Client: My target is a LysR family transcriptional regulator from Bacillaceae, possibly a single domain of it: MNFDQMEHIVTVANEKSITKAADKLYISTSGLSQSITQLEMELGIKIFNRSKKNITPTFEGEIVISTASTILKNINEMNNKLSYYKNDNELHLKIYIAPTFFYPLQEFMVKFHLEKKKSNF

The starting binder is this nanobody: EVQLVESGGGLVQPGGSLRLSCAASDYSLRTYNRGWYRQAPGKGREFVAAIYKGGITFYADSVKGRFTISRDNSKNTVYLQMNSLRAEDTAVYYCAAYKGFFYNLAYWGQGTQVTVSS

Backbone model:
């Protein structure tokens, strides 16, 4: 599962329409549908009920969509913390971010930044 | 070449409302995530709100329920509706545009002053 697929399923859940979600995401409806189907195949579950009039989450789909929404929120929070420290002209810090070490590396870099700032004051 | 222009700042009494606008000069920014940040004197630049290209929104805890971010892609413009303003909301408000899910290169506006005082 990748971050684009997380945005796709959360957007479809919010719009309750693959067509409306695809328009907002600037991709084709067939491309969005294929993205969802590929994720469903990878997880071995159906995320959405694709009945005639409306698209709705399945029970398992709500678990995946809720988890994806939380992950996107956490990425947004990390980006905001990094942006706060980037405006500090007292430190020159290069930030490396890897998916598997995301939170431990972020905490380490923030502690290092703060200790350098204390020595300059 | 890319320009972000904020407008709608000003002086307002506590409990009042303002609507900030951020117009972008480059149509390619429709596929970018857009956001509002603020900076009070002596503080770092603080996150306020973001809206992703797909419409997913995020808010700082301090503004949830009072502020609403929205976008109008036909005008290439992002809005911040600010209600129930408090003195602590006094700051220069910056809009930003960035691509992807990870912080990368961001375009910033020059800022608009919001002052909340009696």
């Amino acid at each position: 599962m990748n971050f684009d697929q997380m945005e796709h399923i959360v957007t479809v859940a919010n719009e309750k329409s693959i067509t409306k979600a695809a328009d907002k995401l600037y991709i084709s409806t067939s491309g969005l549908s294929q993205s969802i189907t590929q994720l469903e195949m990878e997880l071995g579950i159906k995320i959405f009920n694709r009945s005639k009039k409306n698209i709705t989450p399945t029970f398992e789909g709500e678990i995946v969509i809720s988890t994806a929404s939380t992950i996107l929120k956490n990425i947004n929070e990390m980006n905001n913390k990094l942006s706060y420290y980037k405006n500090d002209n007292e430190l020159h810090l290069k930030i490396y971010i890897a998916p598997t070490f995301f939170y431990p590396l972020q905490e380490f870099m923030v502690k290092f930044h703060l200790e350098k700032k204390k020595s300059n004051f | 070449e890319v320009q972000l222009v904020e407008s709608g700042g000003g002086l307002v009494q506590p409990g009042g409302s303002l609507r900030l606008s951020c117009a972008a000069s480059d149509y390619s920014l429709r596929t970018y995530n857009r956001g509002w940040y603020r900076q009070a004197p002596g503080k770092g630049r603080e996150f306020v709100a973001a809206i992703y290209k797909g419409g997913i929104t995020f808010y700082a805890d301090s503004v949830k329920g009072r502020f609403t971010i929205s976008r109008d892609n036909s005008k290439n413009t992002v809005y911040l509706q600010m209600n129930s303003l408090r003195a602590e909301d006094t700051a220069v408000y910056y809009c930003a545009a960035y691509k992807g899910f990870f912080y990368n290169l961001a375009y910033w506006g020059q800022g608009t002053q919001v002052t909340v005082s009696s």

What is the site like?

Consultant: It is mostly helical. Numbering each chain sequentially, without an antibody scheme, binder CDR1 meets target loop residue Y26, CDR2 lies against target E7, V10 and the helix around L72, and CDR3 reaches target F3, M78 and N79. All structures and binding effects here are computed, with no experimental test behind them.

Client: What does Y52L do in CDR2?

Consultant: Predicted affinity rises, and this candidate becomes the running best. The tyrosine only grazes target E7, L72 and N76, and leucine keeps just the light touch on E7. No new contact explains the gain, though a smaller nonpolar side chain may fit more easily.

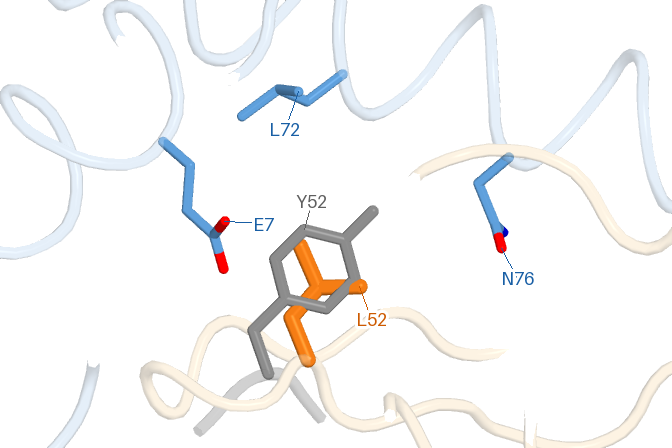
Y52L beside target E7, L72 and N76, with the old side chain gray, the new one orange and target residues blue. Each close-up shows one of several predicted models, with close polar atoms joined by dashes; the text goes by what most predictions agree on, which may be fewer bonds.

Client: With L52 kept, what about F101T/F102W in CDR3?

Consultant: That is a far poorer predicted binder. Binder F101 lies against target F3, D4, E7 and L72, its backbone hydrogen-bonding to N79, while binder F102 meets the hydrophobic target residues F3, I75 and M78. The candidate cannot be placed reliably. Threonine may cover too little or tryptophan take too much room.

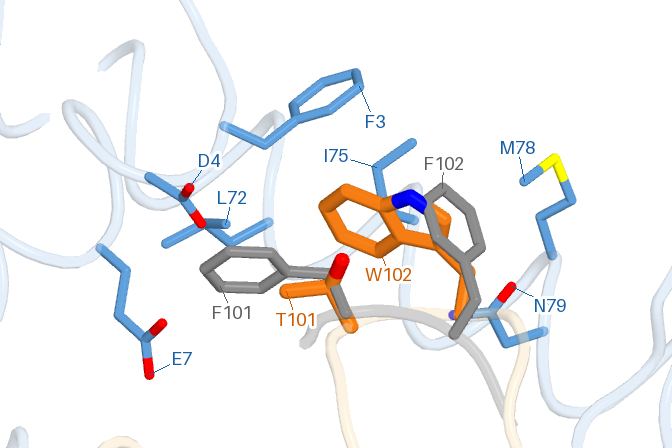
F101T/F102W with target F3, D4, E7, L72, I75, M78 and N79.

Client: How does L52K/N104W fare?

Consultant: Predicted affinity falls sharply. Lysine brings a charge where leucine brushes target E7, and tryptophan replaces a CDR3 asparagine that hydrogen-bonds to target K86. Lysine near a glutamate sounds attractive, but there is no dependable pose to support that pairing.

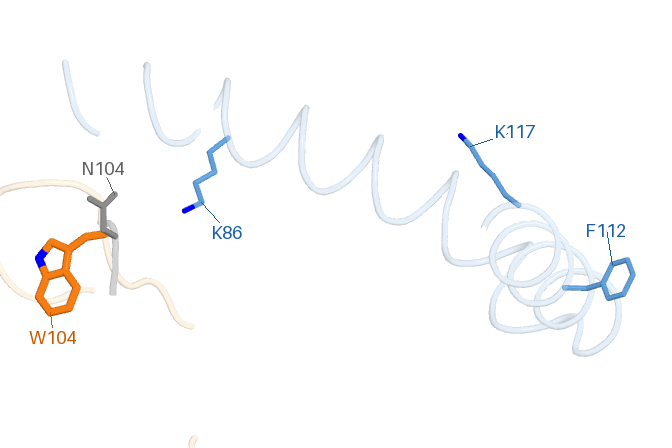
N104W with target K86, F112 and K117.

Client: And G54F/F102L?

Consultant: It is predicted to impair binding severely, leaving the placement uncertain. Binder G54 in CDR2 skims target E7, T11, K24 and L25, where a ring might crowd. Leucine also removes the aromatic face against target F3, I75 and M78. Either mutation could be responsible.

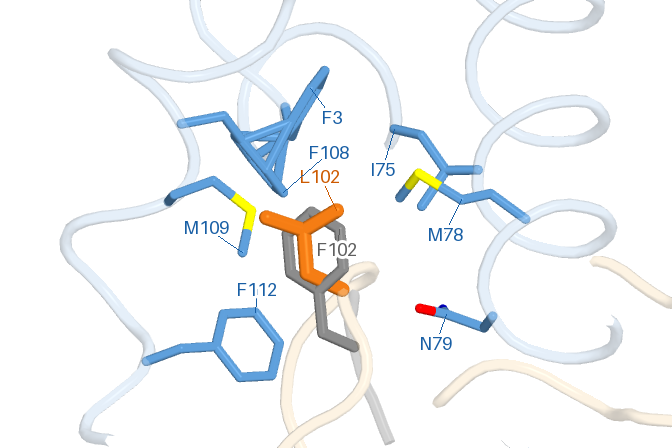
F102L laid onto the earlier pose, with target residues including F3, I75 and M78.

Client: What happens with R30G/I56L?

Consultant: Predicted affinity falls a long way, and no trustworthy pose emerges. Binder R30 in CDR1 rests against target Y26, and glycine has no side chain to lay on that ring. Binder I56 in CDR2 meets target E7 and V10, where leucine's different branching may matter.

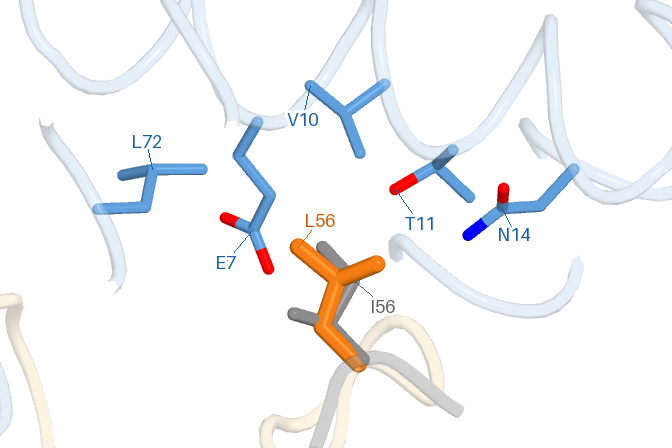
I56L with target E7, V10, T11, N14 and L72.

Client: What about G54L/N104W?

Consultant: This candidate is a much poorer predicted binder. It adds bulk near target E7 and L25 and removes the amide that bonds to target K86. Crowding is plausible at either position, but the new contacts are unresolved.

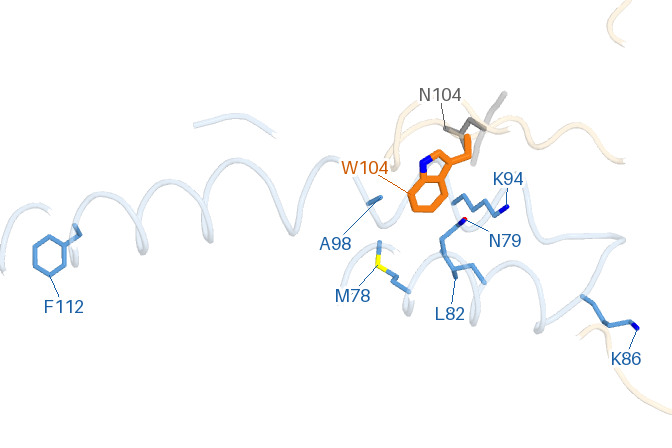
N104W with target residues including N79, L82 and K86.

Client: And L52I/I56H/F102Y/N104I?

Consultant: Together they are predicted to impair binding greatly. More polar groups replace the binder's nonpolar contacts with target V10 and the F3 patch, isoleucine cannot supply the side-chain bond to target K86, and binder position 52 changes shape. Without a credible pose, I cannot divide the blame.

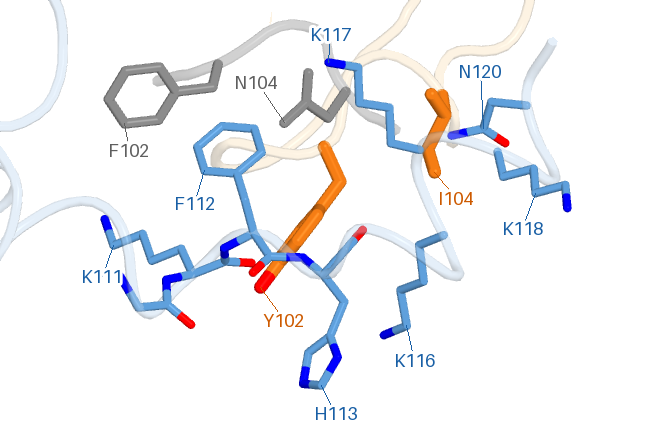
F102Y/N104I laid onto the earlier pose, with target residues including F112, H113 and K117.

Client: How about G54S/F58L/F101N/F102M?

Consultant: Predicted affinity falls steeply, with no reliable placement. Besides altering the CDR2 glycine, this strips three binder rings: F58, which lies along target L72, K73 and N76, and both CDR3 phenylalanines around target F3. Losing so much aromatic surface is a likely cause.

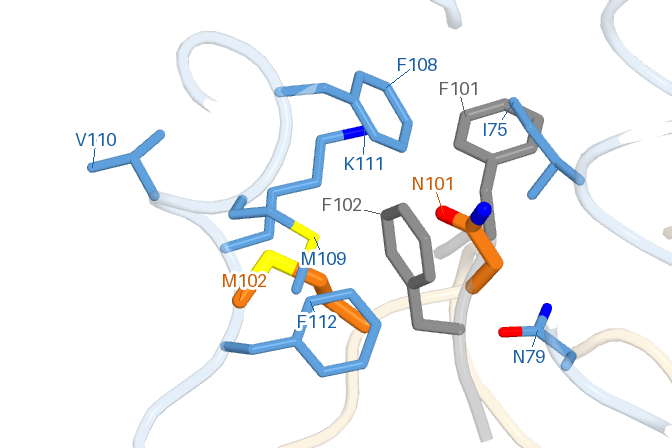
F101N/F102M laid onto the earlier pose, with target residues including I75, N79 and F108.

Client: What does F102Y do alone?

Consultant: It gives a poorer predicted binder. Phenylalanine nestles against target F3, I75 and M78, whereas tyrosine finds no lasting contact and the binder shifts. The only addition is a hydroxyl, which suggests this greasy patch accommodates a polar tip poorly.

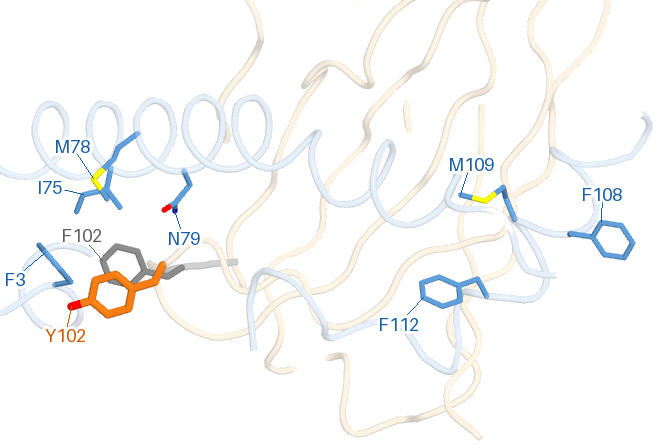
F102Y with target residues including F3, I75, M78 and N79.

Client: And T31L/G54M/F102M/N104H?

Consultant: That is predicted to impair binding heavily. It changes the threonine against target Y26, enlarges the CDR2 glycine, trades the ring at target F3 for a flexible chain and replaces the partner of target K86. The resulting arrangement is too uncertain to single out a cause.

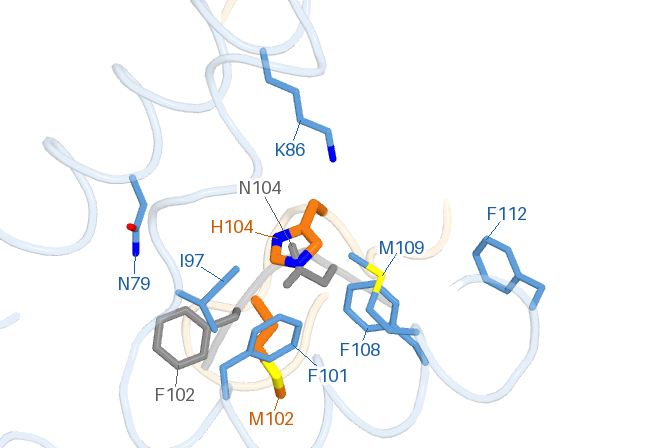
F102M/N104H with target residues including N79, K86 and F108.

Client: What comes of R30P/T31A/K53N/L105A?

Consultant: It is a far poorer predicted binder, lacking a settled pose. Binder K53 forms a salt bridge with target E7, which neutral asparagine cannot reproduce. Both CDR1 residues against target Y26 also change, while binder L105 has no regular contact to lose. The lost charge pair and altered CDR1 may both contribute.

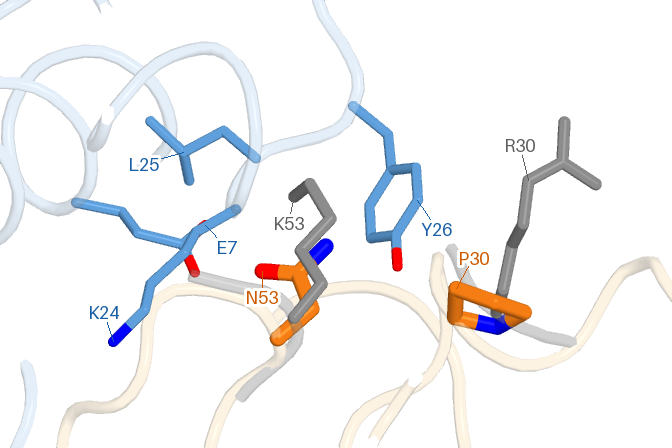
R30P/K53N with target E7, K24, L25 and Y26.

Client: What about Y103E in CDR3?

Consultant: Predicted affinity falls sharply. The tyrosine leans on target N79, and with glutamate the binder cannot be placed with confidence. This mutation both removes a ring and adds a negative charge, so by itself it does not show which matters.

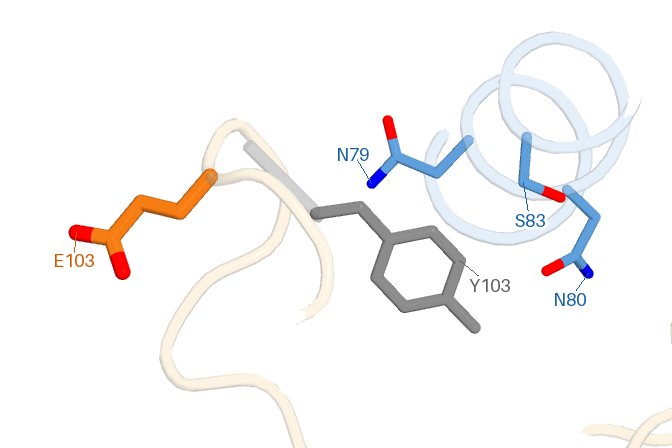
Y103E with target N79, N80 and S83.

Client: And L52N?

Consultant: It is predicted to impair binding greatly, and the pose becomes uncertain. Leucine's faint contact with target E7 hardly explains that. Asparagine is similar in size but polar, so nonpolar character here may help support the binder's own binding surface.

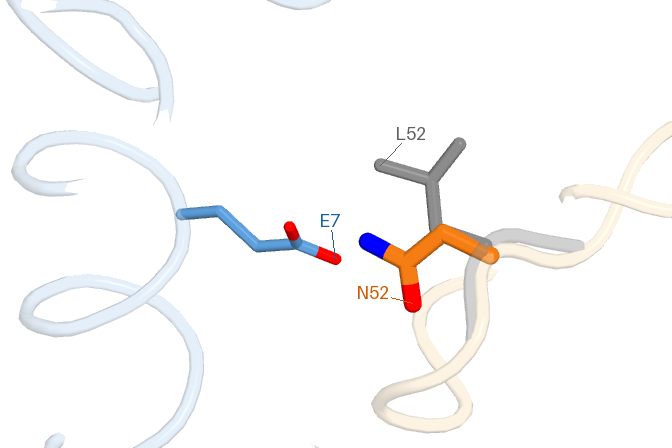
L52N laid onto the earlier pose, with target E7.

Client: How does L29I/T31N/Y103G/N104E fare?

Consultant: It is a better predicted binder, and all four mutations enter the running best. The binder shifts, with its N31 against target Y26 as the threonine was, and its position 29 still without a persistent contact. Binder G103 and E104 give up the packing on target N79 and the bond to target K86, so the contacts do not explain the gain. The Y103 ring is dispensable in this setting, hinting that Y103E suffers from the glutamate itself.

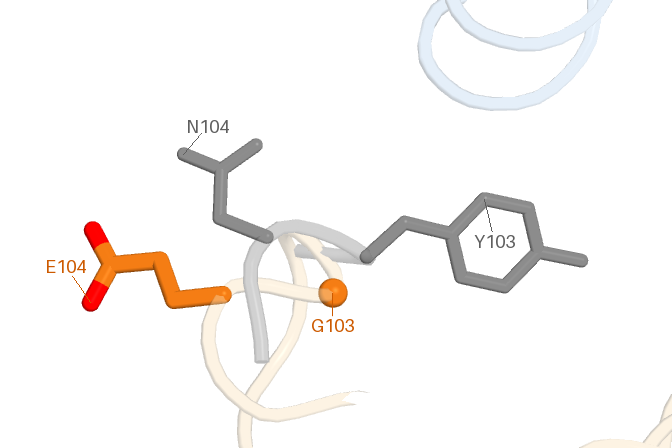
Y103G/N104E with the old binder laid onto the new pose and no target residue close enough to draw.

Client: On that background, what does F102Y do?

Consultant: Predicted affinity falls. Tyrosine stays against target F3 and M78 but loses the contact phenylalanine makes with target I75. The same result on two backgrounds strengthens the inference that the hydroxyl is unwelcome.

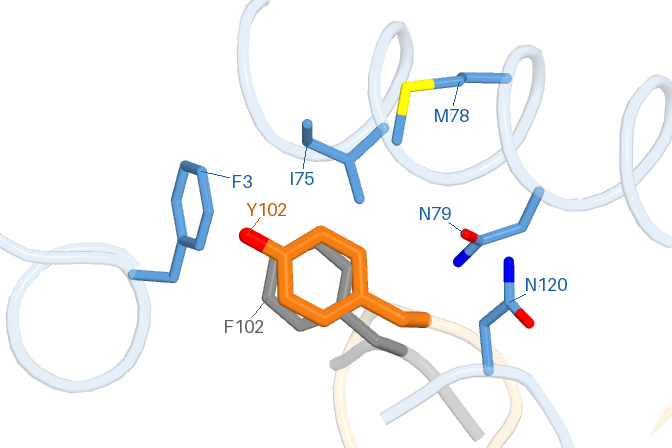
F102Y with target F3, I75, M78, N79 and N120.

Client: What about R30M/N31G/G54H/F58D?

Consultant: The candidate is a much poorer predicted binder, with no dependable placement. In the running best, R30 and N31 both rest on target Y26, and R30 adds a backbone hydrogen bond to it. Those side chains change, the CDR2 glycine grows, and a short acid replaces the ring along target L72, K73 and N76. Any attraction to target K73 seems insufficient to compensate.

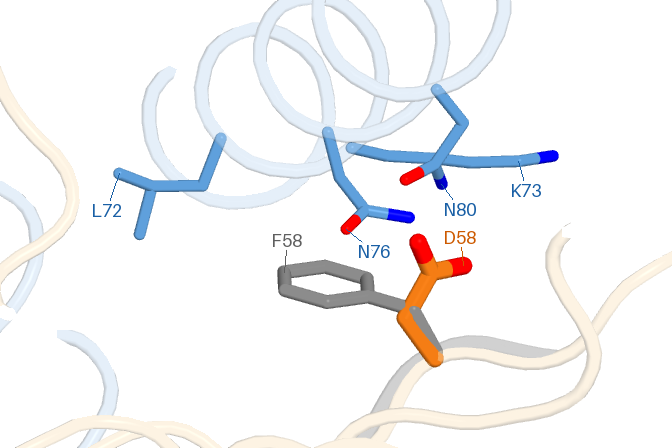
F58D laid onto the earlier pose, with target L72, K73, N76 and N80.

Client: And L105P/A106Q in CDR3?

Consultant: The pair is predicted to improve binding and joins the running best. Neither position holds a steady contact before or after. Elsewhere, binder E104 gains a salt bridge with target K86, while binder framework Y37 loses its hydrogen bond to target N80. The effect looks indirect, perhaps through loop shape, and neither mutation can be credited alone.

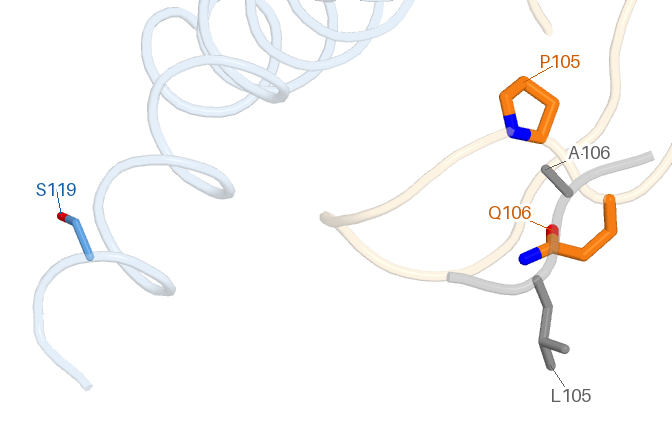
L105P/A106Q with target S119.

Client: What happens with N31L/I56L/F58L/F102W?

Consultant: Predicted affinity falls steeply. These binder positions meet target Y26, V10, L72 and F3, respectively, among other residues. Every replacement is hydrophobic, yet no reliable pose remains, suggesting that shape matters as well as greasiness.

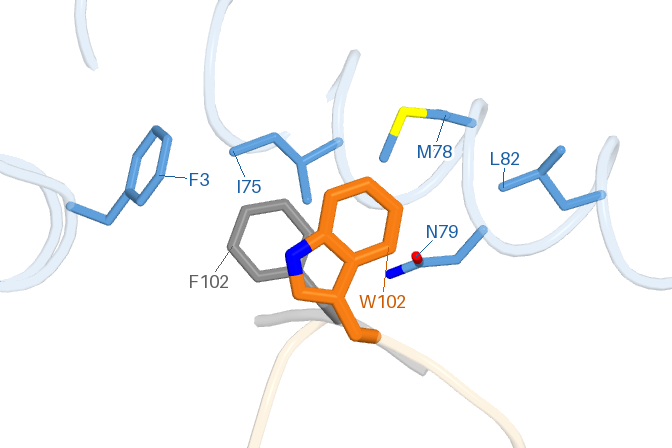
F102W laid onto the earlier pose, with target F3, I75, M78, N79 and L82.

Client: Which design comes out best overall?

Consultant: The one carrying L29I/T31N/Y52L/Y103G/N104E/L105P/A106Q. It is a far better predicted binder than the start, and its interface is modeled with confidence. Its sequence is: EVQLVESGGGLVQPGGSLRLSCAASDYSIRNYNRGWYRQAPGKGREFVAAILKGGITFYADSVKGRFTISRDNSKNTVYLQMNSLRAEDTAVYYCAAYKGFFGEPQYWGQGTQVTVSS

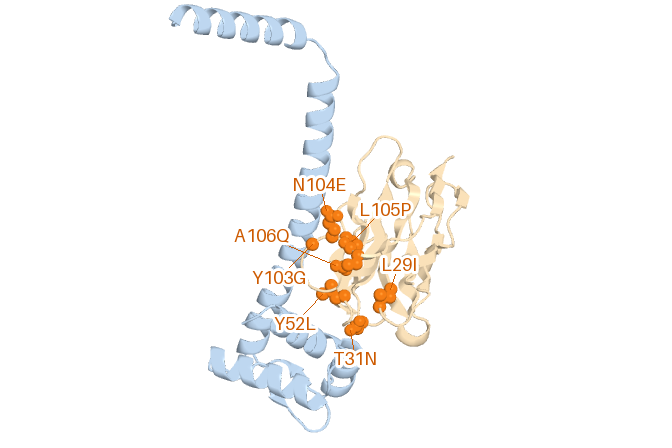
The whole final complex, with the target pale blue, the binder pale orange and side chains that differ from the start as orange spheres.

Client: So what does this target want from a binder?

Consultant: The predictions favor an aromatic core: binder F101 against target F3, D4, E7 and L72, binder F102 on target F3, I75 and M78, and binder F58 along target L72, K73 and N76. Binder I56 and framework F47 extend the packing to target V10 and N80, respectively. Of these, only F102 is mutated alone, and phenylalanine is preferred to tyrosine.

Around that core, they favor complementary charges, pairing binder K53 with target E7 and binder E104 with target K86. Binder R30 and N31 hold target Y26, and the backbones of binder F101 and G103 hydrogen-bond to target N79. Leucine is favored at binder position 52, and P105 with Q106 in CDR3, despite little or no direct contact.

In the binder, the predictions argue against asparagine at 52, a hydroxyl on the ring at 102 and glutamate at 103. They also favor keeping G54 and the core rings at 58 and 101, though that evidence comes only from candidates with several mutations.